The target was a peptidase from Sphingomonas.

Target sequence: MAIRISRYVLNGIKSLSADAAPREACGLLFGEGATIADFSVTQNVAANPHRHFEIDPAALFAALRAERRGGPRIQGYWHSHPSGDAQPSITDGAMAAPDGKLWAIVAAGEVLCWRAGGEGLHGRFMPVAFVEADEPSV

Starting nanobody (VHH), numbered sequentially along the chain: EVQLQASGGGLVQPGGSLRLSCAASGINKYGMAMSWYRQAPGKQREVVATIIGRRITDYQDSVEGRFTISRDMAKNTVYLQMNSLKPEDTAVYFCNAQNQVNKKVQYWGQGTQVTVSS

Computed backbone of the complex, before any changes:
Amino acid sequence: MAIRISRYVLNGIKSLSADAAPREACGLLFGEGATIADFSVTQNVAANPHRHFEIDPAALFAALRAERRGGPRIQGYWHSHPSGDAQPSITDGAMAAPDGKLWAIVAAGEVLCWRAGGEGLHGRFMPVAFVEADEPSV
Amino acid sequence: EVQLQASGGGLVQPGGSLRLSCAASGINKYGMAMSWYRQAPGKQREVVATIIGRRITDYQDSVEGRFTISRDMAKNTVYLQMNSLKPEDTAVYFCNAQNQVNKKVQYWGQGTQVTVSS
């Protein structure tokens, strides 16, 4: 079943990716079931943020705490590739847990999605189709 | 140029309600945590409520259940709905925007006075 990603999320991660270039931007994706309705941006704490990303552990732990208290549910991660290639890198594959989380990669004004598991690109990523969800006005 | 314009303060009786607004410009609205702080006379400024994105909220224990932070992304405006106001809520309230990529970068609005008194 296709994932539904809100226009708000798509616009936000594209905007922040553009601001961060030539560094990789990154953060978290939130939602319920097959719908991604919100996101956050985090500091990229990688040693070389021009070529790699690492989500700030403090931000990740804060999001996990909020989820445990009934807040937004973490459905995955996003990051940008200033190079323009929206495929996960070998490094992305080495770092990703096979945990079923969604990975959205922003490149060249496009977003591609992948599910982290035990097969696919780099032995880790299977492509996932998504549709853009309209948000109600308010 | 970053501007945060807070408004909506006033004098209200205990048990009453007020709604604060903070209109923001000059920031990337997607990358900022928006907060309300307050400062009572002789006290340190303290965080009251924070919103990240549209729905990630956190509240000071003393206001949880009474105050609600929300935002309108189209208007780039954050709100604080304050219900069941108590005299101890009397303070100057400040809007704050914190860059989520570089958390040392913060912006402050002018304060708006909230007075809860008989």

All structures and binding outcomes here were predicted by computer, not measured.

The first mutant changed the binder's aspartate 58 to glutamate, in CDR2. The predicted binding verdict: improved. Neither side chain held a steady contact with the target. Glutamate carries the same charge with slightly more reach, but the contacts did not explain the gain. This mutant became the baseline.

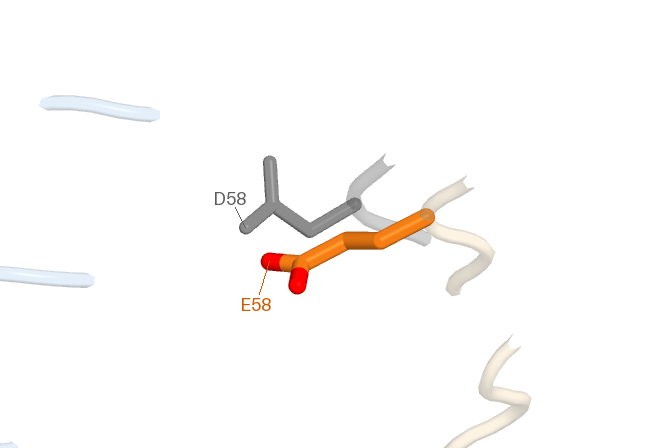
Aspartate 58 to glutamate, with the old side chain gray and the new one orange; target residues, blue in these close-ups, are too distant to appear here. Throughout, dashed lines are the polar contacts of just the one model drawn; the text counts only contacts that most of the models share.

Adding arginine 54 to isoleucine, glutamate 58 back to aspartate, and glutamine 98 to glutamate was expected to leave binding about the same. In CDR2, Arg54 had packed against the target's Tyr8, hydrogen-bonded to the backbone of Ala37 and formed a salt bridge with Glu135. Isoleucine kept only the packing, while the binder's backbone at 54 and 55 gained hydrogen bonds to the target's Asp38, perhaps compensating. Positions 58 and 98 made no lasting contact. The baseline stayed.

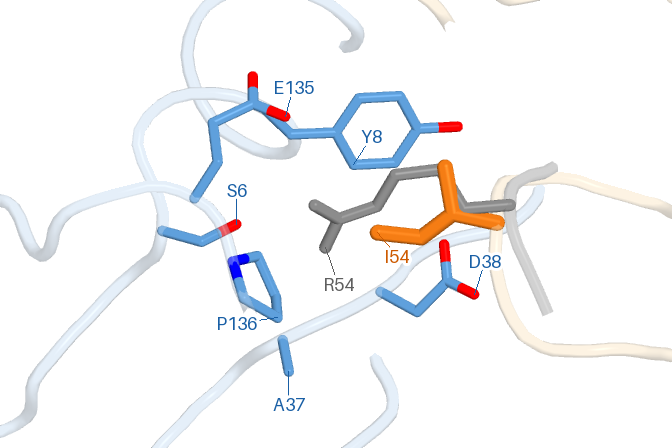
Arginine 54 to isoleucine, with the target's Tyr8, Ala37, Asp38 and Glu135.

The predicted effect of asparagine 28 to valine, in CDR1, was much weaker binding. Asn28 had hydrogen-bonded to Ser15 and Asp19 on a target helix, and the mutant could not be placed reliably on the target. Valine's side chain cannot form hydrogen bonds, which suggested that this spot needed a polar group. The mutation was dropped.

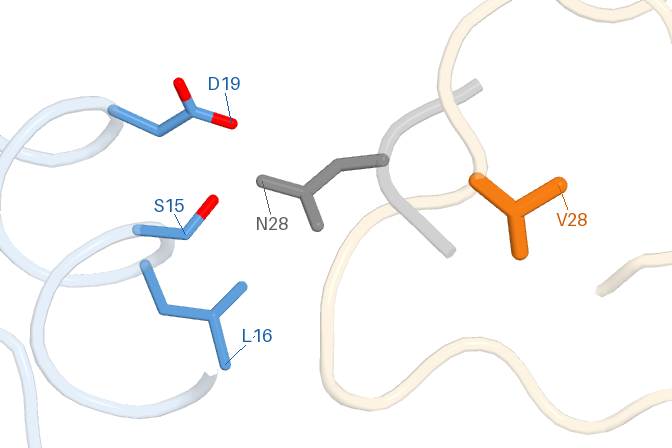
Asparagine 28 to valine, laid onto the earlier pose beside the target's Ser15, Leu16 and Asp19.

Substituting tyrosine 30 to glycine, glycine 53 to glutamine and arginine 55 to tyrosine sharply reduced predicted affinity. No dependable pose emerged. In CDR1, Tyr30 had lain against the target's helical Tyr8, Asn11, Gly12, Ser15 and Leu16, and against Phe39 on a strand, whereas Gly53 and Arg55 only grazed the target. Removing the ring was a plausible cause, though the mutations could not be separated. None was kept.

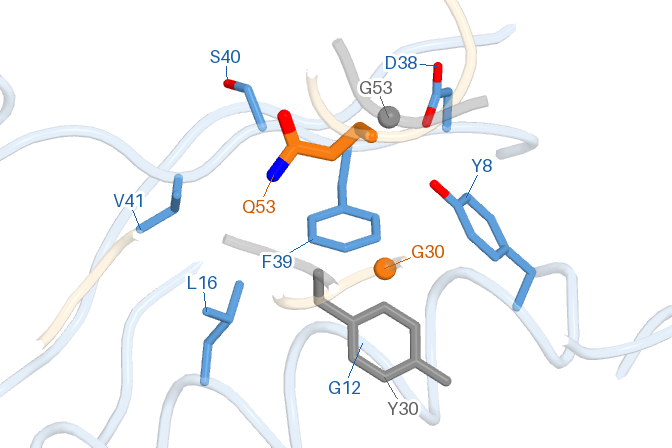
Tyrosine 30 to glycine and glycine 53 to glutamine, with the target's Tyr8, Gly12, Leu16 and Phe39.

For tyrosine 30 to isoleucine, arginine 54 to histidine and arginine 55 to proline, the computed verdict was much worse binding. The mutant's position on the target was uncertain. Isoleucine lacks the flat face of Tyr30, histidine is shorter and usually uncharged, so a poor partner for the target's Glu135, and proline restricts the loop's backbone. Any of these might have contributed, and the baseline was unchanged.

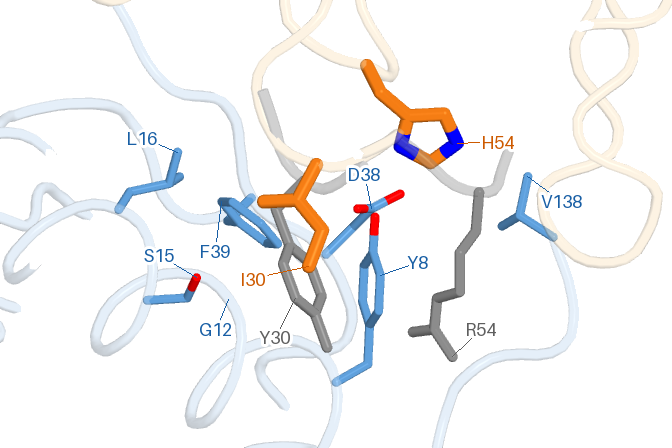
Tyrosine 30 to isoleucine and arginine 54 to histidine, with the target's Tyr8, Leu16, Asp38 and Phe39.

Introducing tyrosine 30 to aspartate with valine 101 to methionine was expected to weaken binding. Asp30 packed only on the target's Phe39, while Met101 in CDR3 rested on Val41 as valine had. The pose shifted, and the binder lost contacts from Asn28 to Ser15 and from Ile56 to Pro72. New salt bridges, from Arg54 to the target's Asp38 and from Glu58 to its Arg65, apparently did not make up the loss. The pair was discarded.

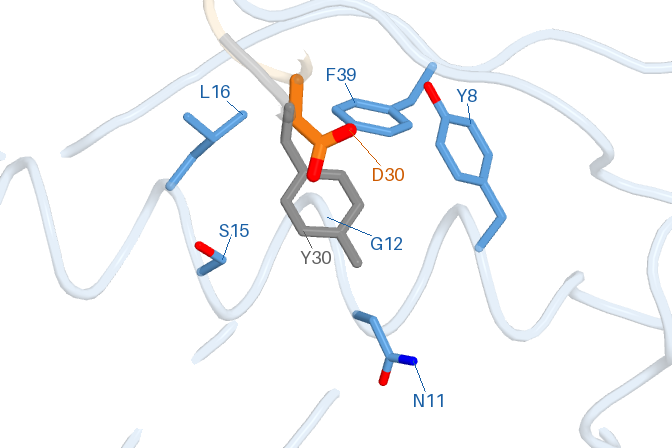
Tyrosine 30 to aspartate, with the target's Tyr8, Asn11, Gly12, Ser15, Leu16 and Phe39.

The modelled result of tyrosine 30 to histidine with arginine 54 to tyrosine was far weaker binding. The prediction gave no trustworthy arrangement. Histidine is aromatic but smaller and more polar than tyrosine, so it may have covered the target's helix poorly, and Tyr54 had no charge to offer Glu135. Their separate effects were unknown, and neither was retained.

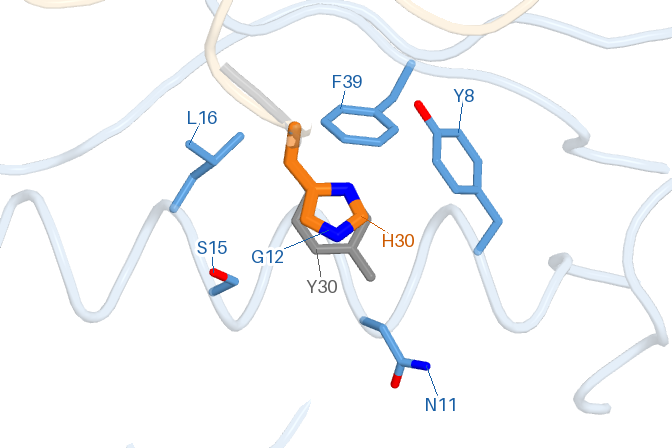
Tyrosine 30 to histidine, with the target's Tyr8, Asn11, Gly12, Ser15, Leu16 and Phe39.

The combination of isoleucine 52 to valine, isoleucine 56 to leucine and valine 101 to methionine enhanced predicted affinity. Val101 had packed only on the target's Val41, but the longer, flexible methionine also reached Leu16 and Ala20. In CDR2, position 52 had no steady contact either way, and Leu56 lost isoleucine's packing on the target's Pro72. The wider nonpolar contact at 101 may have helped, but it was not tested alone. All three mutations entered the baseline.

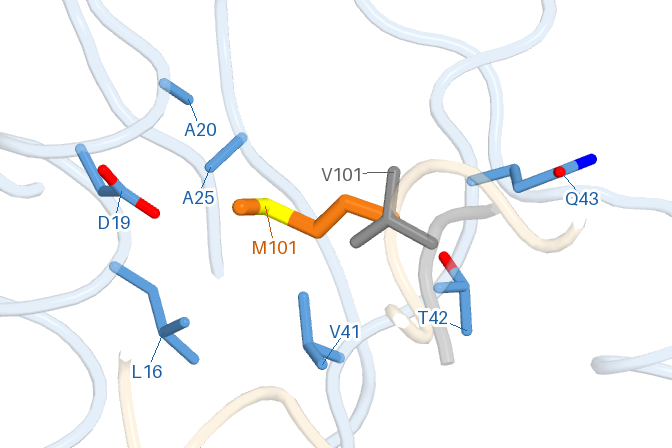
Valine 101 to methionine, with the target's Leu16, Ala20 and Val41.

With glycine 31 to leucine, in CDR1, the modelled verdict was worse binding. Glycine had only brushed the target's Leu16 and Val41. Leucine packed on Leu16, but the binder's Asn28 lost its hydrogen bond to Ser15, Tyr30 left Asn11 and Met101 left Leu16. Although contacts appeared elsewhere, the added bulk seemed to disturb its neighbors' hold on the helix. Gly31 stayed.

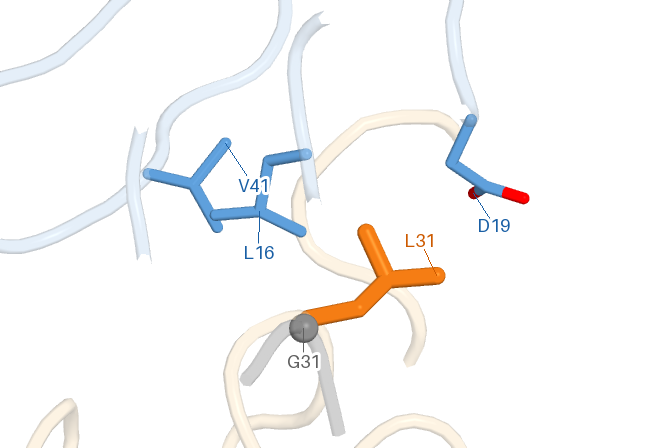
Glycine 31 to leucine, with the target's Leu16, Asp19 and Val41.

Adding tyrosine 30 to aspartate alone was predicted to make binding weaker. Aspartate again kept the target's Phe39 and gave up all of the ring's packing on the helix, despite gains elsewhere such as a salt bridge from the binder's Glu58 to Arg65. This mutant isolated position 30 and suggested that a short, charged side chain could not replace a broad ring on this uncharged patch. Tyr30 was retained.

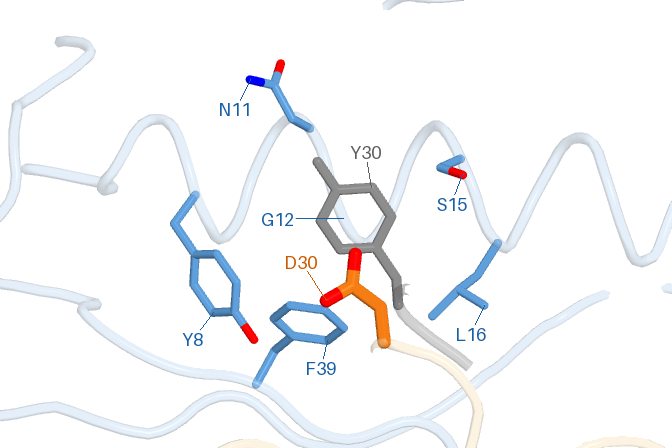
Tyrosine 30 to aspartate, beside the target's Phe39 and the helix from Tyr8 to Leu16.

The expected effect of glycine 31 to tryptophan with arginine 55 to glycine was a steep fall in binding. No convincing pose was found. Tryptophan may have crowded the space by the target's Leu16 and Val41, while glycine removed the salt bridge that Arg55 made to the target's Asp38 in this baseline. Either could have mattered, and both were dropped.

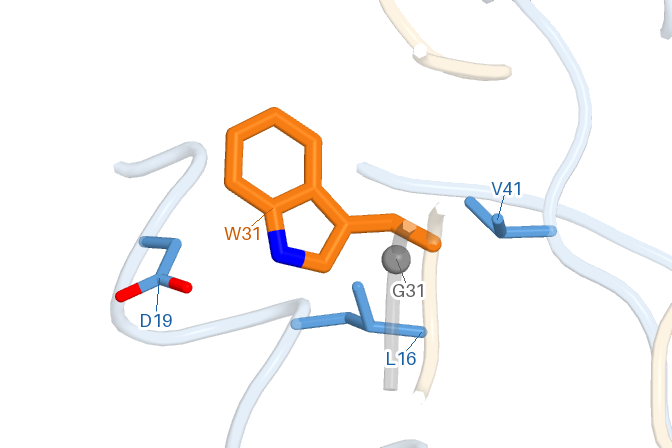
Glycine 31 to tryptophan, with the target's Leu16, Asp19 and Val41.

The paired substitutions asparagine 28 to isoleucine and tyrosine 30 to threonine greatly reduced computed affinity. Asn28 had hydrogen-bonded to the target's Ser15 and packed on Leu16 and Asp19, but isoleucine made no stable contact. The small Thr30 kept only Tyr8. The binder shifted and formed salt bridges with the target's Asp56, Arg65 and Arg69, which seemingly could not replace CDR1's grip on the helix. The baseline stood.

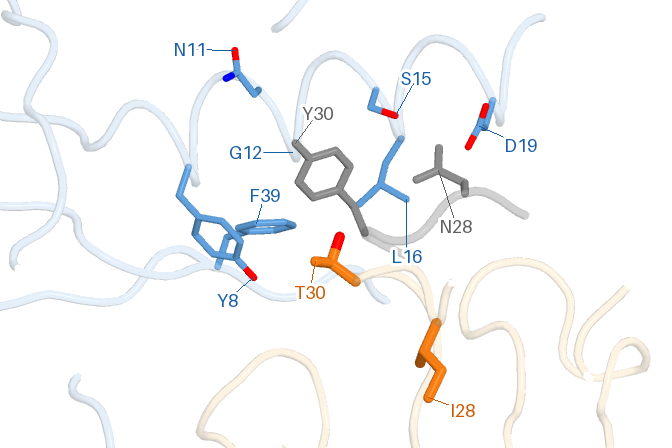
Tyrosine 30 to threonine and asparagine 28 to isoleucine, with the target's Tyr8, Ser15, Leu16 and Asp19.

For methionine 101 to leucine, the predicted verdict was worse binding. Leucine still packed on the target's Ala20 and Val41 but no longer on Leu16. The binder's Gln100 gained packing on Val41, and its Lys103 a salt bridge with the target's Asp56. Since both side chains are nonpolar, methionine's longer, unbranched shape probably fitted better. Met101 stayed.

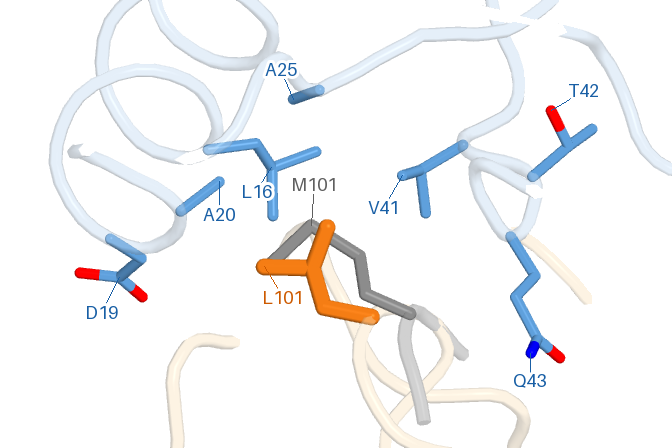
Methionine 101 to leucine, with the target's Leu16, Ala20 and Val41.

Introducing methionine 32 to tyrosine and arginine 55 to tyrosine was expected to tighten binding. Position 32, in CDR1, held no steady target contact before or after. Tyr55 traded arginine's salt bridge with the target's Asp38 for packing and a hydrogen bond from its own backbone. The binder's Arg54 made the same additions at Asp38, and Leu56 reached Pro72, although Met101 lost Leu16 and Ala20. A closer fit of CDR2 along the target strand may explain the gain, but an indirect effect of Tyr32 remained possible. Both mutations joined the baseline.

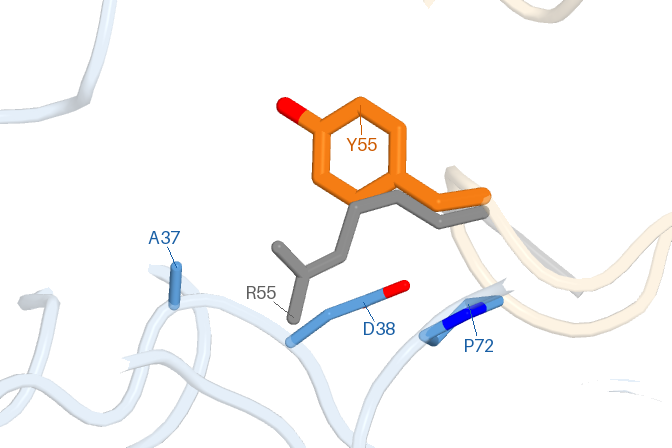
Arginine 55 to tyrosine, with the old binder laid onto the new pose beside the target's Ala37, Asp38 and Pro72.

The computed result of tyrosine 55 to glycine with glutamine 100 to lysine was much weaker binding. Gly55 kept the backbone hydrogen bond to the target's Asp38 but lost the packing. In CDR3, Lys100 preserved glutamine's packing on the target's Val41 and its backbone-to-backbone hydrogen bond with Gln43. The missing ring was the visible loss, though a looser loop or the new charge could also have hurt. Neither mutation was kept.

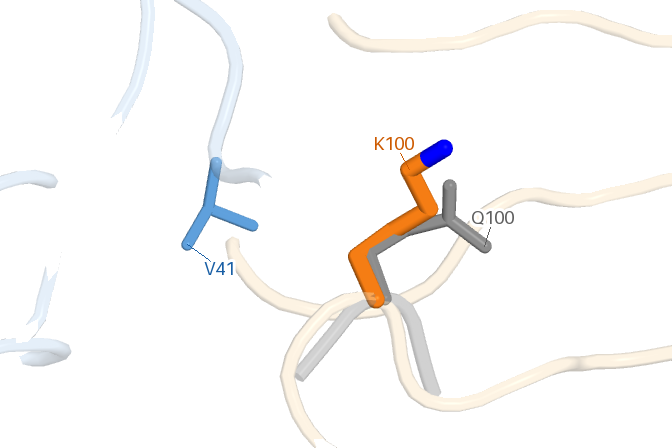
Glutamine 100 to lysine, with the target's Val41.

Substituting glycine 31 to leucine, arginine 54 to leucine and methionine 101 to valine strongly reduced predicted affinity. Leu31 packed on the target's Leu16. Leu54 stayed against Tyr8 and Asp38 but lost the hydrogen bond to Ala37 and the salt bridges with Asp38 and Glu135. Val101 only skimmed the target, and the binder's Gln100 and Lys103 lost their contacts. Both CDR2 and CDR3 thus appeared to loosen, with no single mutation clearly responsible, and the baseline remained.

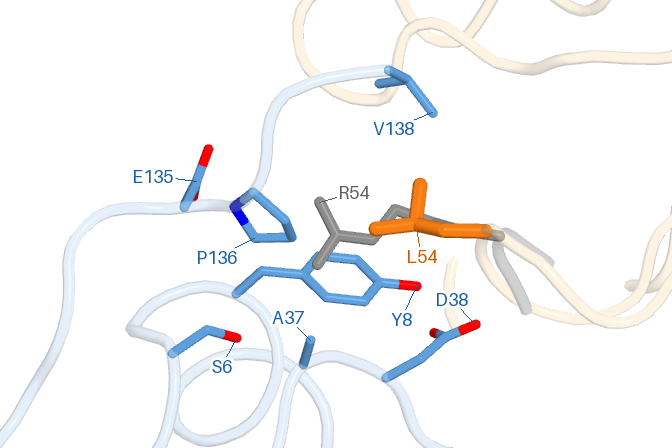
Arginine 54 to leucine, with the target's Tyr8, Ala37, Asp38 and Glu135.

The best design overall carried Tyr32, Val52, Tyr55, Leu56, Glu58 and Met101. It was predicted to bind far better than the starting nanobody, with a confidently modelled interface.

Final sequence: EVQLQASGGGLVQPGGSLRLSCAASGINKYGYAMSWYRQAPGKQREVVATIVGRYLTEYQDSVEGRFTISRDMAKNTVYLQMNSLKPEDTAVYFCNAQNQMNKKVQYWGQGTQVTVSS

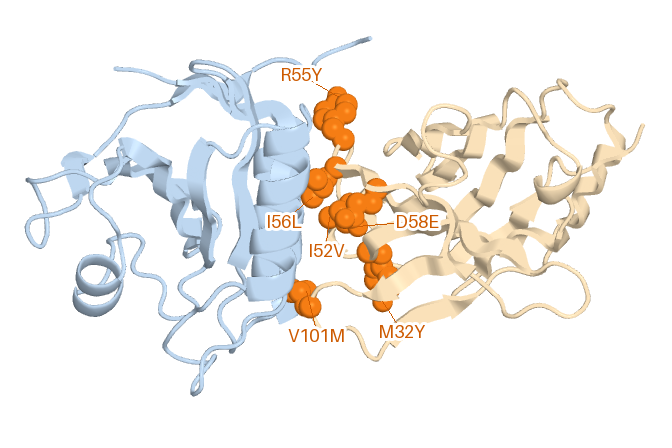
The final complex, with the target pale blue, the binder pale orange and the side chains that differ from the start as orange spheres.

The predictions favored a firm hold by CDR1 on the target's helix: a polar Asn28 for Ser15 and Asp19, the broad ring of Tyr30 across Tyr8 to Leu16 and Phe39, and a small Gly31. Along the target's Ala37 and Asp38, they favored backbone hydrogen bonds, packing from Tyr55, and a long, positive Arg54 that also reached Glu135, although one combination tolerated isoleucine there. Near the target's Val41, they preferred methionine to leucine at binder position 101, with Gln100 bonding to the backbone of Gln43. Supporting contacts ran from the binder's Leu56 to Ala63 and Pro72, Met73 to Tyr8, Glu64 to Arg69, and Lys103 to Asp56.

The predictions argued against nonpolar residues at 28, side chains smaller than tyrosine at 30 and bulk at 31. Glycine at 55 also fared badly, though only alongside other mutations. Extra salt bridges elsewhere never rescued a mutant that had lost packing on the helix at position 30.